The target is the phosphocarrier protein HPr from Neisseria meningitidis serogroup A / serotype 4A.

Target sequence: MLKQSIEIINKLGLHARASNKFTQTASQFKSEVWVTKNDSRVNGKSIMGLMMLAAAKGTVIELETDGADEAEAMRALTDLINGYFGEGE

Starting minibinder sequence: GLLPEKEAVRLARSFIREIGRKFDFSKETEAEKLEELQVVVSDTMGELISMGLMAPRLFPKYYNKLLSELIAEN

This is the structural model for those sequences.
């Protein structure tokens, strides 16, 4: 099981389309994926859960990955976030 | 299992409205906001269907109604 804090840096934050990209990426992996903002912990493979977080730019979230491919999942999700969910900004 | 139709739609509406209240659309154009609202409705209904809680036939039946309600609120 891996845990890592990461800041949301894209202009619109974890808005609906970014949340969709997150769940699509997370679902490529067999590991469980969990995302925590403040006291709210949601399944990273649930689009409803992620949209409910509504994490804005500047929010620090905690990523958890747990399973045989947990390192690969963590790398892919952190690369997605640090790459602005492919939004350019 | 599957919820009765009225209960499934009520559940979808509840999630859709709560998500809409949490999002900040002030930085988006009207076209961008509409795209976001469409994703909120379609993906919420889609997840309820994939969880086995909402019958797939309810998607085309209620999508436009739920979207119109969300637009009116935002």
């Amino acid at each position: 099981m891996l845990k890592q804090s990461i800041e949301i840096i894209n202009k619109l934050g974890l808005h609906a389309r970014a949340s969709n990209k997150f769940t699509q990426t997370a679902s490529q992996f067999k590991s469980e994926v969990w995302v925590t903002k403040n006291d709210s912990r949601v399944n990273g493979k649930s689009i409803m859960g992620l949209m409910m977080l509504a994490a804005a730019k500047g929010t620090v979230i905690e990523l958890e990955t747990d399973g045989a491919d947990e390192a690969e999942a963590m790398r892919a999700l952190t690369d997605l976030i640090n790459g602005y969910f492919g939004e350019g900004e | 299992g599957l919820l009765p139709e009225k209960e499934a739609v009520r559940l979808a509406r509840s999630f859709i409205r709560e998500i809409g209240r949490k999002f900040d659309f002030s930085k988006e154009t009207e076209a961008e906001k509409l795209e976001e609202l469409q994703v909120v409705v379609s993906d919420t209904m889609g997840e309820l269907i994939s969880m086995g809680l909402m019958a797939p036939r309810l998607f085309p039946k209620y999508y436009n109604k739920l979207l119109s309600e969300l637009i009116a609120e935002n």

All structures and binding outcomes here are computed predictions, not assay measurements.

## Round 1: Positions 18, 28, 36 and 44

After Glu18Lys, Glu28Phe, Glu36Asp and Thr44Val, predicted affinity for the target improves. In the binder's loop, Phe28 gives up a salt bridge to target Arg17 but lies against target His15 as well as Leu12. The shorter Asp36 keeps its Arg17 salt bridge and its hydrogen bonds to target His15 and the backbone of Ala16 and Arg17. Lys18 still touches target Met52, and Val44 offers target Met48 a wholly nonpolar neighbor. Better hydrophobic matching may explain the gain, though no substitution is tested alone. This variant becomes the parent sequence.

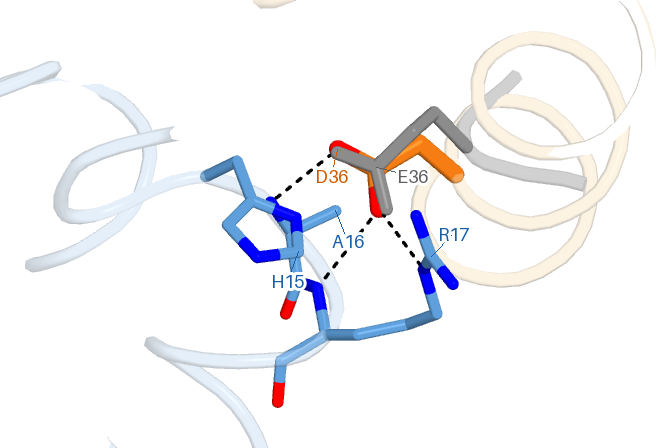
Glu36Asp beside target His15, Ala16 and Arg17, with the old side chain gray, the new one orange and target residues blue. Each close-up shows one of several predicted models, with close polar atoms joined by dashes; the text counts only contacts that most of the models share.

## Round 2: Positions 32, 39, 40 and 47

Computationally, the binder carrying Glu32Trp, Val39Thr, Val40Phe and Glu47Tyr binds far less favorably than the parent sequence. It has no reliable placement on the target, so only the old contacts of these second-helix positions offer clues. Binder Glu47 hydrogen-bonds to target Ser46 and the Ile47 backbone, an arrangement tyrosine probably cannot reproduce.

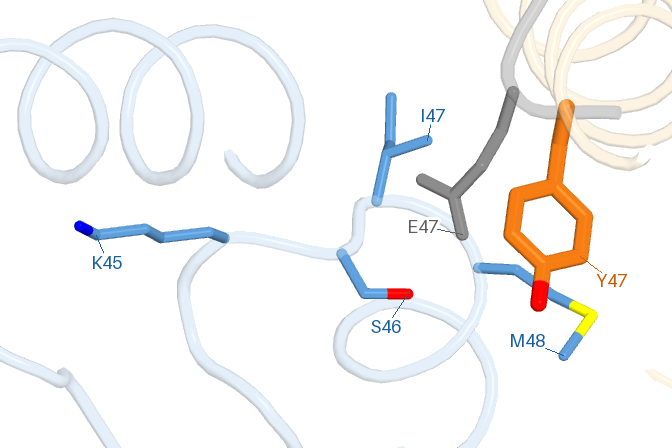
Glu47Tyr with target Lys45, Ser46, Ile47 and Met48.

## Round 3: Positions 28 and 35

In the Phe28Val and Glu35Tyr variant, modelled binding is much weaker than in the parent sequence. Val28 reaches target Leu12 but not His15, and Tyr35 rests against target Arg17 without a salt bridge. Binder Asp36 also loses its hydrogen bonds to the target backbone, suggesting that the disturbance spreads through this polar cluster.

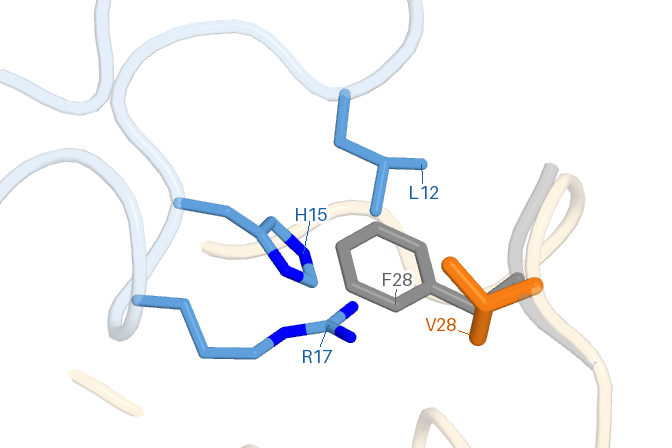
Phe28Val with target Leu12, His15 and Arg17.

## Round 4: Positions 32, 39, 40 and 43

Glu32Val, Val39His, Val40Phe and Asp43Glu together are predicted to bind far more loosely than the parent sequence. Hydrogen bonds disappear between the position 32 backbone and target Arg17, and between position 43 and target Asn20. His39 and Phe40 both bear on target Ala16, while contacts from the binder's first helix and loop shift, possibly because of the added bulk.

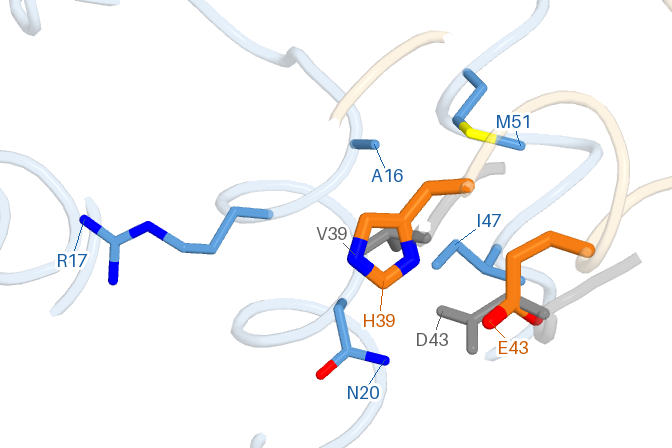
Asp43Glu and Val39His with target Ala16, Arg17, Asn20, Ile47 and Met51.

## Round 5: Positions 28 and 39

Modelling Phe28Met and Val39Ile suggests essentially unchanged binding. Met28 still covers target Leu12 and His15, and Ile39 still meets target Ala16 and Arg17, so both appear to be adequate hydrophobic replacements. Binder Asp36 loses its salt bridge with no evident net cost. The parent sequence stays.

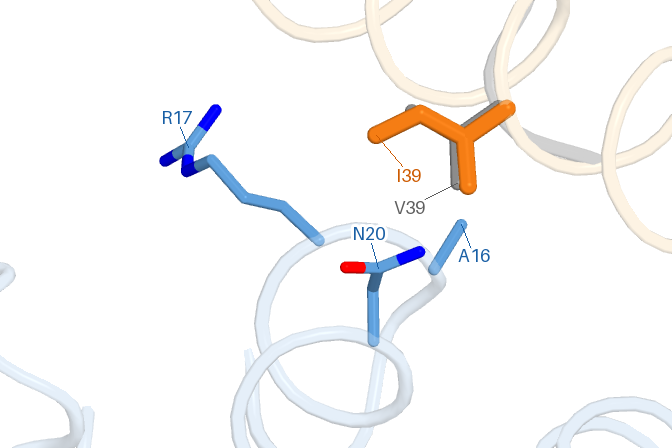
Val39Ile with target Ala16, Arg17 and Asn20.

## Round 6: Positions 15, 28, 32 and 47

As a result of Phe15Val, Phe28Val, Glu32Gln and Glu47Ala, much of the predicted affinity is lost. No dependable model of the complex emerges. Alanine cannot make the side-chain hydrogen bonds of binder Glu47, and Val28 recurs from round 3, so both are plausible but unproven causes.

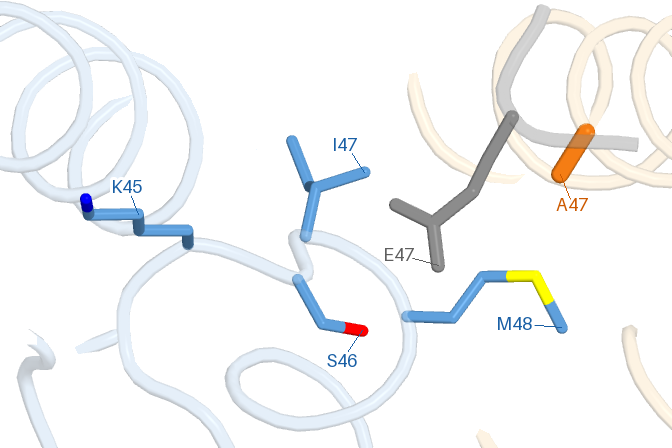
Glu47Ala with target Lys45, Ser46, Ile47 and Met48.

## Round 7: Positions 15 and 40

After Phe15Asn and Val40Ile, computed affinity improves. Ile40, on the second helix, keeps the contact with target Met51 and extends to Ala16, perhaps filling space that valine leaves open. Asn15, on the first helix, touches target Met48 as phenylalanine does, so the contacts do not reveal its contribution. Both substitutions enter the parent sequence.

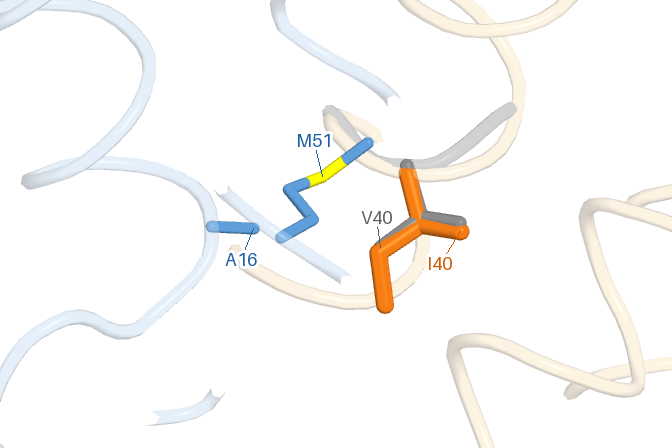
Val40Ile with target Ala16 and Met51.

## Round 8: Positions 15, 23, 44 and 47

Computationally, the binder carrying Asn15Leu, Phe23Val, Val44Tyr and Glu47Phe compares very unfavorably with the parent sequence. In the loop, Phe23 spans target His15, Ala16, Met51 and Ala54, whereas Val23 holds no lasting contact. Leu15, Tyr44 and Phe47 all meet target Met48, but the Glu47 hydrogen bonds are gone. These losses seem to outweigh new hydrogen bonds, including one from Tyr44 to the Met48 backbone.

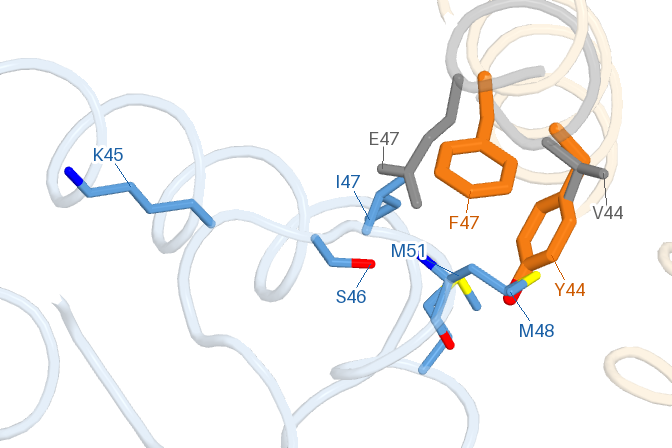
Glu47Phe and Val44Tyr with target Lys45, Ser46, Ile47, Met48 and Met51.

## Round 9: Positions 22 and 35

In the Lys22Phe and Glu35Gln variant, predicted binding is weaker than in the parent sequence. Phe22 lies against target Met52, just as lysine does. Gln35 replaces the salt bridge to target Arg17 with a hydrogen bond, and binder Val39 loses touch with that arginine. The missing negative charge is a plausible cause, though it is not isolated.

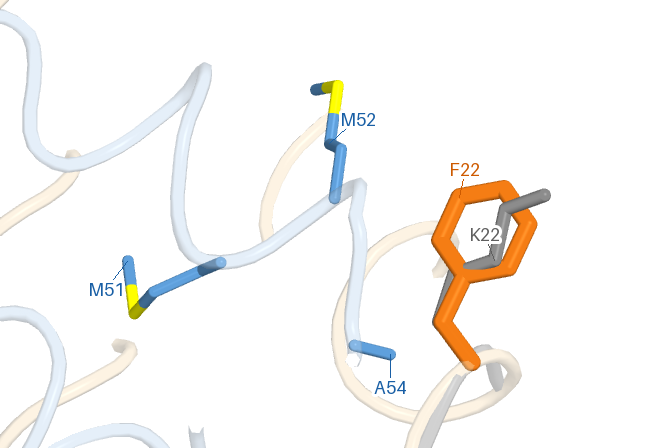
Lys22Phe with target Met51, Met52 and Ala54.

## Round 10: Positions 28, 36, 44 and 48

With Phe28Tyr, Asp36Phe, Val44Leu and Leu48Trp, binding is expected to be far looser than with the parent sequence. The binder's position on the target is uncertain. Phenylalanine cannot supply the polar bonds of binder Asp36, and larger side chains at binder positions 44 and 48 might crowd target Met48.

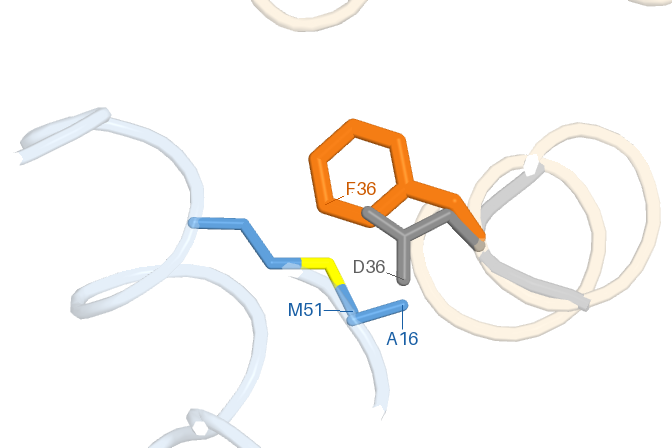
Asp36Phe with target Ala16 and Met51, the old binder laid onto the new pose.

## Round 11: Positions 27 and 43

Modelling Lys27Glu and Asp43Gly suggests better binding to the target. Loop position 27 only grazes target Lys11 and Leu12 with either side chain. Gly43 gives up the hydrogen bond to target Asn20 and scarcely reaches target Ile47. Binder Glu47 gains a hydrogen bond to the target Met48 backbone, although some packing nearby is lost. Removing the aspartate may let Glu47 settle more favorably, but the contacts explain the gain only partly. Both substitutions join the parent sequence.

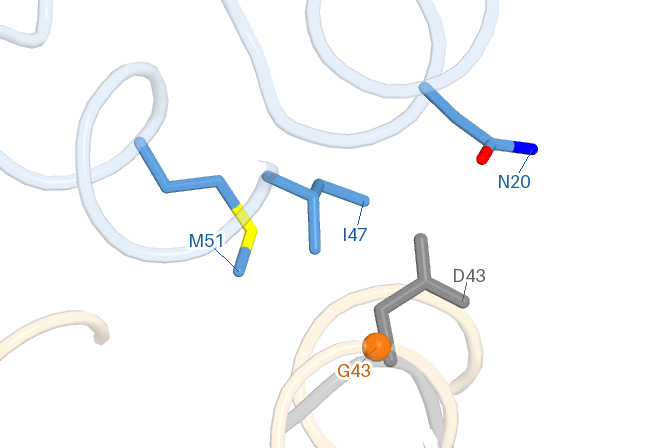
Asp43Gly with target Asn20, Ile47 and Met51.

## Round 12: Positions 46 and 55

As a result of Gly46Ser and Ala55Pro, predicted affinity is neither clearly gained nor lost. These binder positions, in the second helix and a later loop, have no persistent contact with the target before or after, which fits the outcome. Neither substitution is kept.

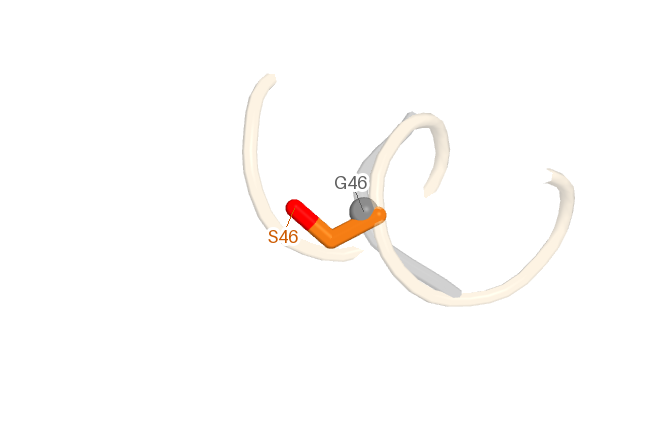
Gly46Ser, with no target residue near enough to draw.

## Round 13: Positions 27 and 28

After Glu27Lys and Phe28Met, computed affinity is about unchanged. Lys27 remains at the fringe of the interface, and Met28 again covers target Leu12 and His15. Restoring lysine with no net penalty hints that Gly43 matters more in round 11, although the accompanying Met28 prevents a clean comparison. The parent sequence stays.

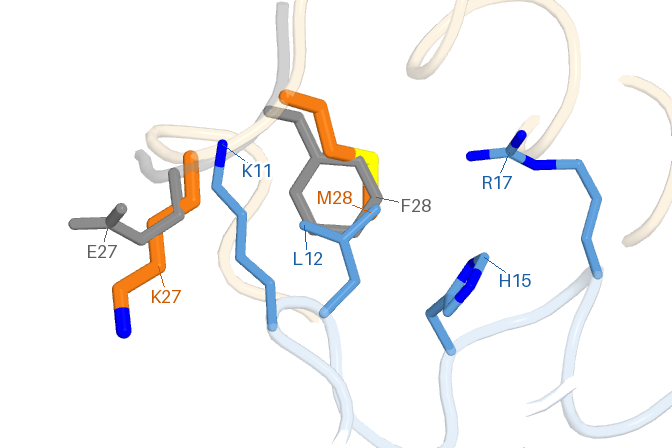
Phe28Met and Glu27Lys with target Lys11, Leu12, His15 and Arg17.

## Round 14: Positions 28 and 39 again

Computationally, the binder carrying Phe28Met and Val39Ile binds comparably to the current parent sequence. Met28 preserves the loop's contacts and Ile39 now also reaches target Asn20, but binder Glu35 loses its salt bridge to target Arg17. These changes may offset each other, and the pair is not kept.

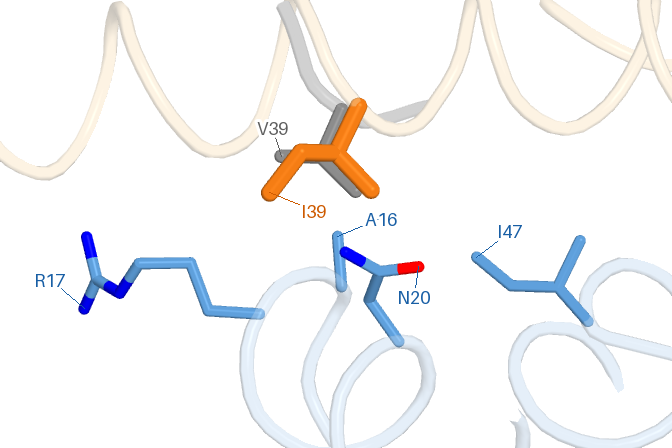
Val39Ile with target Ala16, Arg17, Asn20 and Ile47.

## The best design and what the predictions favor

The round 11 variant ranks highest, with predicted binding far better than that of the starting design. It carries Phe15Asn, Glu18Lys, Lys27Glu, Glu28Phe, Glu36Asp, Val40Ile, Asp43Gly and Thr44Val.

Final sequence: GLLPEKEAVRLARSNIRKIGRKFDFSEFTEAEKLEDLQVIVSGVMGELISMGLMAPRLFPKYYNKLLSELIAEN

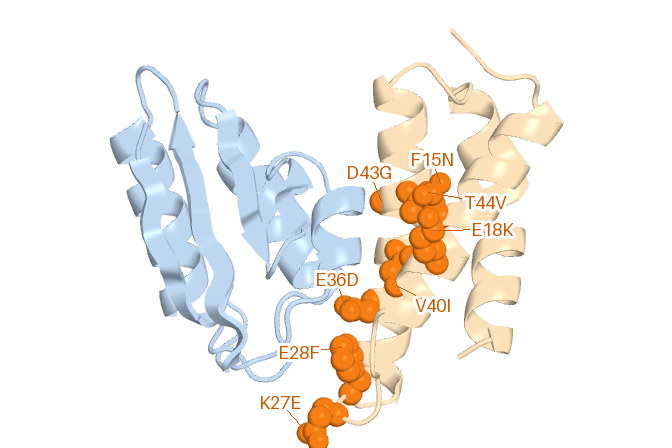
The whole final complex, with the target pale blue, the binder pale orange and side chains that differ from the start as orange spheres.

The predictions favor acidic side chains at two sites on the binder's second helix. Asp36 engages target His15 and the backbone of Ala16 and Arg17, and joins Glu35 in pairing with the Arg17 charge. Glu47 hydrogen-bonds to target Ser46 and the backbone of Ile47 and Met48. Every variant that removes one of these charges ranks lower, though always alongside other substitutions.

Around these sites, the models favor nonpolar contact. Binder Ile19, Phe23 and Ile40 gather around target Met51, Val44 and Asn15 meet target Met48, and Lys18 and Lys22 lie against target Met52. Phenylalanine or methionine at binder position 28 covers target Leu12 and His15. Valine or isoleucine suits position 39, and position 43 needs no side chain.

The predictions disfavor combinations that shrink binder Phe23 or Phe28 to valine, or that put aromatic rings at positions 35, 36, 39, 40, 44 or 47. Along that face of the helix, they favor compact aliphatic side chains between intact acidic anchors.